Designing a nanobody against CobE

The target is cobalamin biosynthesis protein CobE from Pseudomonas: MPDPVIIAGLGCRRGCTAAELHELLEKTLEQFALPLSALDGLASSTRKRGEAGLLQLAAGLGLPLDFYTAEQLMPYESQLSEGSEFVRELTGAASVAEASALAGAVERTGRSASLLCRKRRSTAATLAIARA

The starting nanobody, numbered sequentially along its chain: QVQLVETGGGLVQAGGSLRLSCAASGNIDAIDRTGWFRQAPGKQRELVAAISSGGSTNYADSVKGRFTISRDNTKGSVYLQMNSLKPEDTAVYYCAAATFINDDDADLYWGRGTQVTVSS

Here is the predicted structure of the unmutated complex.
Amino acid sequence: MPDPVIIAGLGCRRGCTAAELHELLEKTLEQFALPLSALDGLASSTRKRGEAGLLQLAAGLGLPLDFYTAEQLMPYESQLSEGSEFVRELTGAASVAEASALAGAVERTGRSASLLCRKRRSTAATLAIARA
Amino acid sequence: QVQLVETGGGLVQAGGSLRLSCAASGNIDAIDRTGWFRQAPGKQRELVAAISSGGSTNYADSVKGRFTISRDNTKGSVYLQMNSLKPEDTAVYYCAAATFINDDDADLYWGRGTQVTVSS
């Protein structure tokens, strides 16, 4: 198999801007020495289908954006960063950024995925990056 | 941005009681839920009890009826009253607080823990 598939997973508050999402993505890629051109797609939860900022980000980057249901994300919760299971236990919230990145990478390749970049955050957004 | 300090641990006889306190500082207005986890030697850390800013509570089955979590709305402190203690309750108890980033995710902050030892 030639190159790995790299997916950025995103969570956000209602109304999060494309500019904030883009800045978080750029800073994270820079920190992990990954070029923007390394990304094969974006992912999030189906609850975010109406978020204009995510749609604008994907269009501006020329990347596909895929959405996953809670049922589709559930199998990946055991692969999340240390402490993410405690977040779920305490709050009931799952890490959409990490789970959707993993789901997107697996869906594209049929291979198991791992996190390259654990969850990073801005004021209104979260981001993780997975590879398969 | 949130710091948590636990107090109230110690050595107690089986059947006894202890009250743990968790004091929060920093960006405490952002805390949505606070809870207590515990970790016994050789075991995984497990949730004991949680309380929301609105007062909703949740308990592990092993402590229901014996432990009570509460919140001092004036100080923002969270307490764990532990009654009818058993040797199985021996563990390091950690306070944890969650601040939601968005609907889908939260940051989690931990205290350094306080030892509870229940002797036979």

All structures here are computed, and every effect rests on a prediction about the interface rather than a measurement.

1. The first variant puts proline in place of the nanobody's Gly35, valine in place of both Ala98 and Asn102, and phenylalanine in place of Tyr109. Our computational screen predicts weaker binding than for the starting design, which remains the incumbent. Originally, Asn102 in CDR3 rests against the target's Cys12 and Arg13, while Gly35 and Ala98 graze its Leu90. The variant has no reliable placement, and no single swap can be blamed.

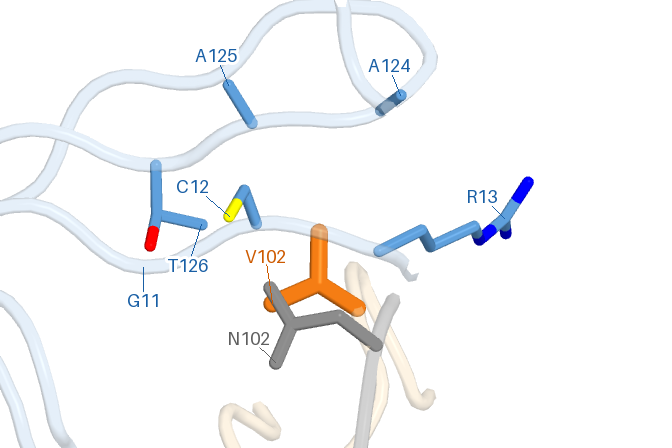
Valine in place of Asn102 near the target's Cys12 and Arg13, with the old side chain gray, the new one orange and target residues blue. Each close-up shows one of several predicted models, with close polar atoms joined by dashes; the text follows the consensus of the predictions, so the two can differ.

2. This variant has serine in place of Phe100, leucine in place of Asp104, and glutamate in place of both Asp103 and Asp105. Predicted affinity turns out lower. The incumbent's three CDR3 aspartates form salt bridges with the target's Arg47, Lys48 and Lys119. Glutamate keeps the charge but lengthens the reach, and leucine removes the charge. The model cannot place this variant with confidence, leaving the cause open.

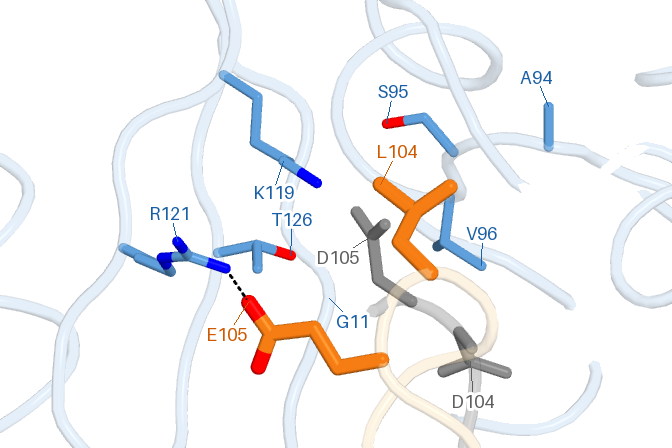
Glutamate in place of Asp105 and leucine in place of Asp104, near the target's Ser95, Val96 and Lys119.

3. Asparagine in place of Asp105 is flagged for a possible affinity loss, and yields no dependable pose. The aspartate hydrogen-bonds to the target's Ser95 and pairs with its Lys119. Asparagine has nearly the same shape but no charge, so the carboxylate is probably what matters.

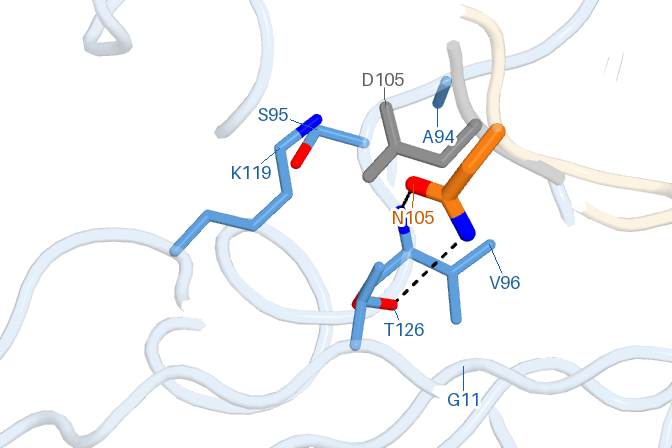
Asparagine in place of Asp105, near the target's Ser95, Lys119 and Thr126.

4. With glutamate in place of both Arg33 and Ala106, modelled binding is impaired. Arg33, in CDR1, lies against the target's Leu90 and Thr91 and hydrogen-bonds to the Leu90 backbone; Ala106 brushes its Val87 and Lys119. Acids may sit poorly beside these largely nonpolar side chains, but the variant's position is too uncertain to tell.

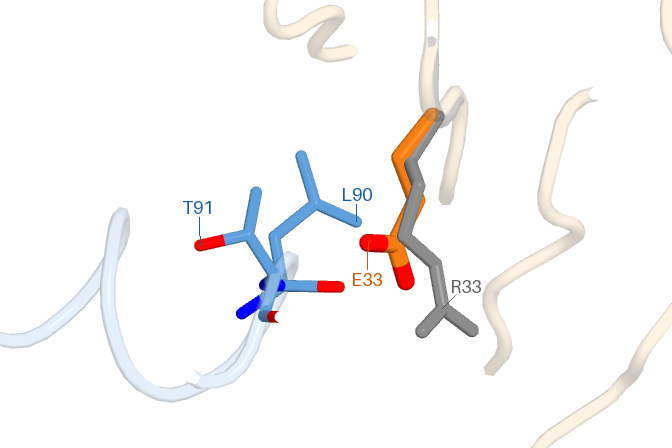
Glutamate in place of Arg33, overlaid on the incumbent's pose by the target's Leu90 and Thr91.

5. If glycine is put in place of Asp104, predicted binding is comparable, and the incumbent stays. This position gives up salt bridges to the target's Arg47 and Lys48, and the nanobody's Phe100 and Ile101 lose some packing. However, neighbouring Asp103, already paired with Lys48, picks up Arg47. One acid seems able to serve both basic residues.

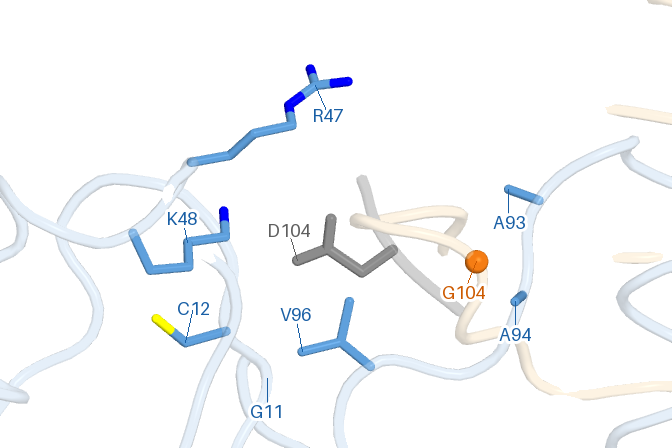
Glycine in place of Asp104, near the target's Arg47, Lys48 and Val96.

6. For histidine in place of Arg33, the screen predicts much stronger binding, and this variant becomes the incumbent. Histidine loses the hydrogen bond to the target's Leu90 but still packs against Leu90 and Thr91. In CDR3, Asn102 gains a hydrogen bond to the backbone of the target's Ala124, and Asp103 a salt bridge to its Arg47. A compact, mostly neutral ring may suit this helix better than a long charged chain, letting the whole nanobody settle.

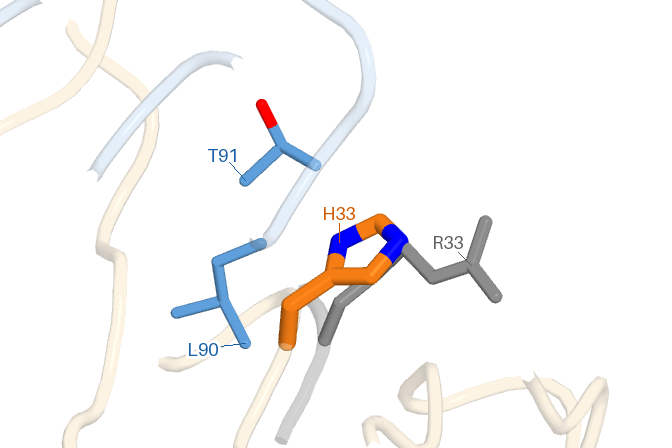
Histidine in place of Arg33, beside the target's Leu90 and Thr91.

7. Next come histidine in place of Thr34, serine in place of Gly35, leucine in place of Ala106 and glycine in place of Leu108. Computed affinity turns out far lower, with no convincing arrangement of the complex. In the incumbent, Leu108 covers the target's Phe86 and Val87, and the Ala106 backbone hydrogen-bonds to its Lys119. Losing that hydrophobic cover is a plausible cause, though the larger side chains elsewhere could also interfere.

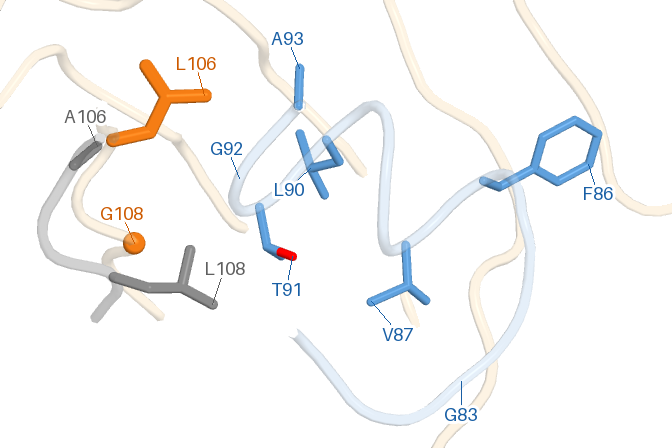
Leucine in place of Ala106 and glycine in place of Leu108, near the target's Phe86 and Val87.

8. Valine in place of Phe100, together with tryptophan in place of Asp105, is flagged for a large predicted affinity loss. Valine hardly reaches the target's Thr91, on which phenylalanine rested. Tryptophan leans on the target's Lys119 and Arg121 but lacks the aspartate's salt bridge and hydrogen bond. The nanobody's Asp104 takes over the Lys119 pairing, while Ile101 loses its backbone hydrogen bond to the target's Arg13, suggesting a loop pulled out of position.

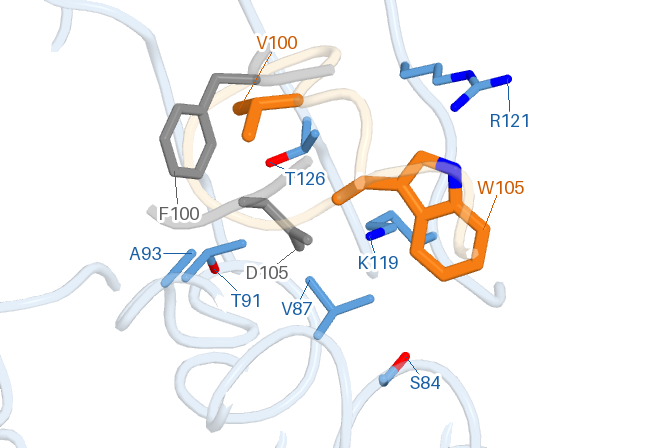
Valine in place of Phe100 and tryptophan in place of Asp105, near the target's Thr91, Lys119 and Arg121.

9. With arginine in place of Phe100, predicted binding is severely impaired. Packing on the target's Thr91 gives way to a backbone hydrogen bond with its Arg13, and the nanobody's Asn102 and Ala106 lose their hydrogen bonds to the target. The aromatic ring may help seat the whole of CDR3, which also fits the poorer variants carrying serine or valine here.

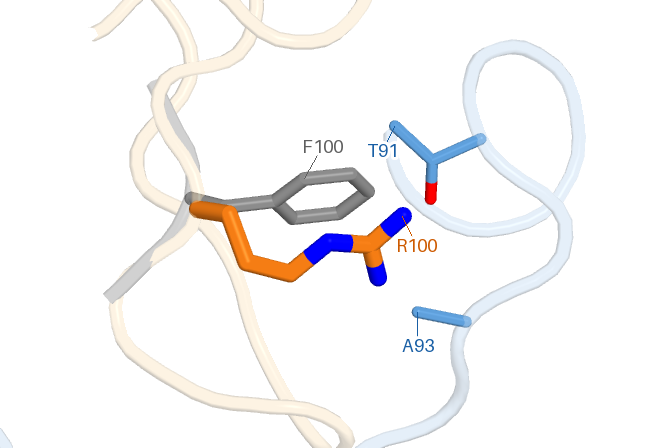
Arginine in place of Phe100, near the target's Thr91 and Ala93.

10. If histidine goes in place of Asn102 and glycine in place of Asp104, binding is expected to be better, giving a new incumbent. Histidine keeps contact with the target's Cys12 and Arg13, extends to Gly11 and Ala125, and hydrogen-bonds to Thr126 instead of Ala124. Glycine trades the aspartate's contacts, including its salt bridges, for a backbone-to-backbone hydrogen bond with the target's Val96. Glycine alone made little difference in variant 5, but on an earlier background, so the swaps may well cooperate.

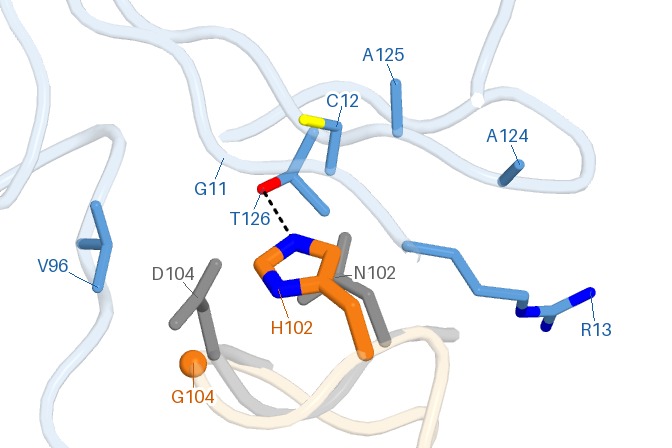
Histidine in place of Asn102 and glycine in place of Asp104, near the target's Cys12, Val96 and Thr126.

11. This variant carries serine in place of both Asp29 and Ala30, and isoleucine in place of both Thr34 and Thr99. The screen predicts stronger binding, and all four swaps pass into the incumbent. Position 34 only skims the target's Leu90, before and after, and the others make no consistent contact. The nanobody's Asp105 gains a hydrogen bond to the backbone of the target's Ala97, but the swapped residues' own contacts do not explain the gain.

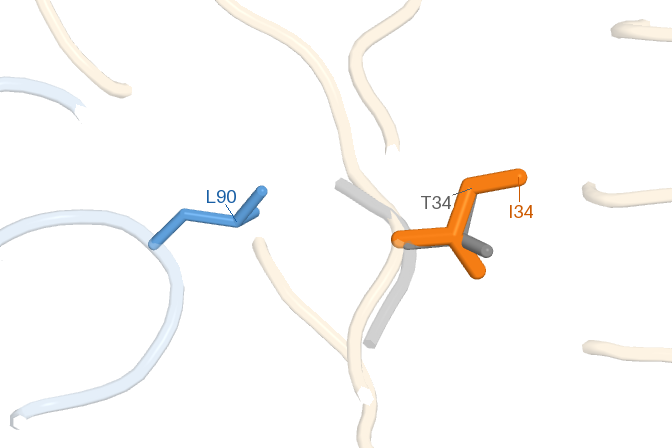
Isoleucine in place of Thr34, near the target's Leu90.

12. Predicted affinity with glutamine in place of Gly35 turns out far lower, and the model finds no trustworthy binding mode. Gly35 lightly touches the target's Leu90, and a side chain here probably crowds the helix. The proline and serine variants fit that reading, although both carried other swaps.

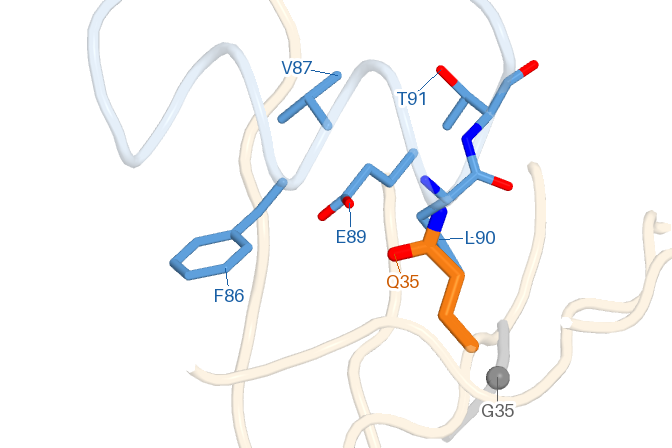
Glutamine in place of Gly35, overlaid on the incumbent's pose by the target's Phe86 and Leu90.

13. Here valine goes in place of Ala50, isoleucine in place of Ala98, tyrosine in place of Ile101 and alanine in place of Gly104. The set is flagged for a steep predicted affinity loss. Valine and isoleucine add packing on the target's Leu90 and Val87, but the nanobody shifts. Positions 101 and 104 lose their backbone hydrogen bonds to the target's Arg13 and Val96, and the nanobody's His33 and Phe37 lose helix contacts. Added bulk seems to displace an already close fit.

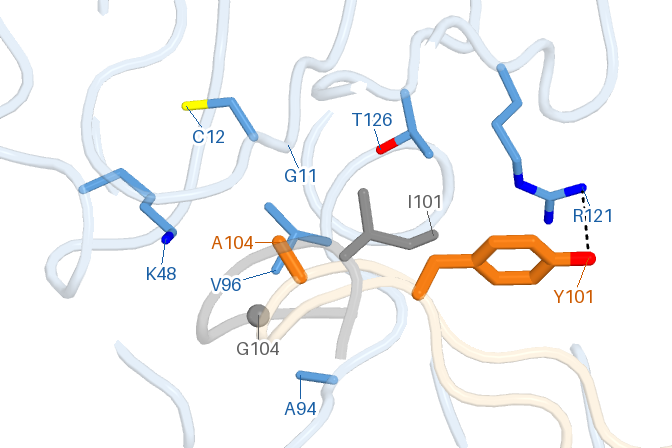
Tyrosine in place of Ile101 and alanine in place of Gly104, near the target's Val96 and Arg121.

14. With aspartate in place of both His102 and Gly104, modelled binding is strongly impaired. Asp102 hydrogen-bonds to the backbone of the target's Cys12 but loses the ring's contacts with Gly11, Ala125 and Thr126. Asp104 gives up the backbone bond to the target's Val96 and pairs with its Arg47, which the nanobody's Asp103 then loses. The extra acids seem to redistribute salt bridges at the expense of fit.

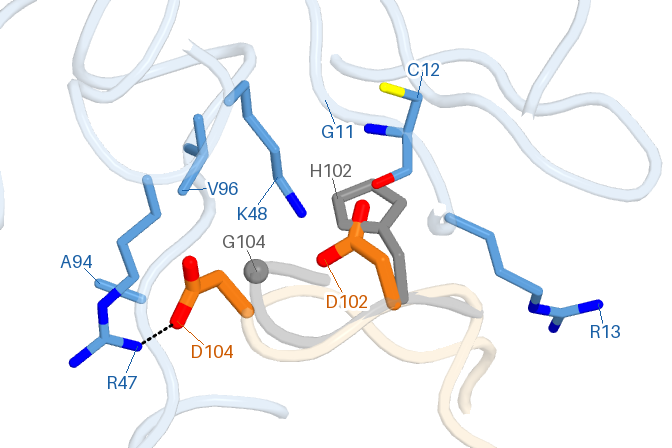
Aspartate in place of His102 and Gly104, near the target's Cys12, Arg47 and Val96.

15. If leucine goes in place of Ala50, phenylalanine in place of Ala97, glutamate in place of Asp103 and valine in place of Asp105, predicted binding is far poorer. No credible complex emerges. Both nanobody alanines sit at the edge of the target's Leu90, where bulk may clash. Valine cannot reproduce Asp105's bonds to the target's Ser95, Ala97, Lys119 and Thr126, though the blame may be shared.

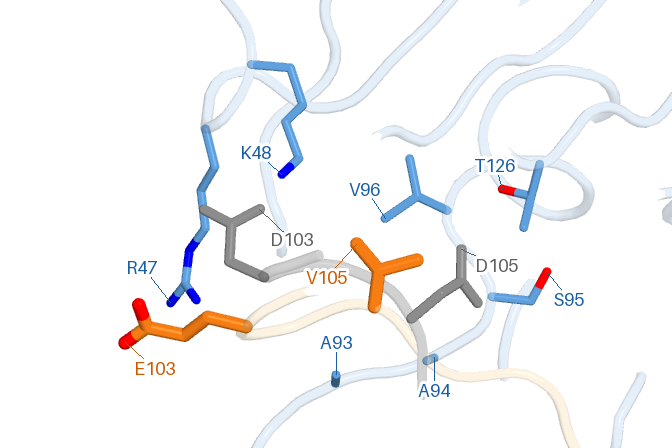
Glutamate in place of Asp103 and valine in place of Asp105, near the target's Arg47, Lys48 and Ser95.

The best design is variant 11, which also carries the swaps of variants 6 and 10 and is predicted to bind far better than the start: QVQLVETGGGLVQAGGSLRLSCAASGNISSIDHIGWFRQAPGKQRELVAAISSGGSTNYADSVKGRFTISRDNTKGSVYLQMNSLKPEDTAVYYCAAAIFIHDGDADLYWGRGTQVTVSS

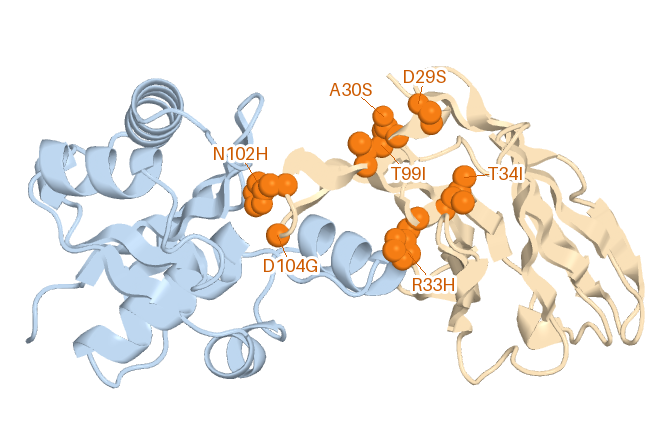
The final complex, with the target pale blue, the nanobody pale orange and side chains that differ from the start as orange spheres.

Against the target's helical face, from Phe86 to Thr91, the predictions favor compact histidine at nanobody position 33 and phenylalanine at 100. Leu108 and the framework's Phe37, Arg45, Leu47 and Trp110 complete the packing, though none is tested alone. Position 35 appears to need glycine, and variants enlarging positions 50, 97 or 98 all fare worse, albeit alongside other swaps.

In CDR3, the predictions favor Ile101 with its backbone bond to the target's Arg13, histidine at 102 between the target's Cys12 and Thr126, and glycine at 104 against its Val96. Aspartates at 103, 105 and 107 meet the target's Arg47 and Lys48, Lys119, and Arg121, respectively. The modelled results argue against neutralizing Asp105, crowding the helix, or adding acids where a ring or bare backbone already fits.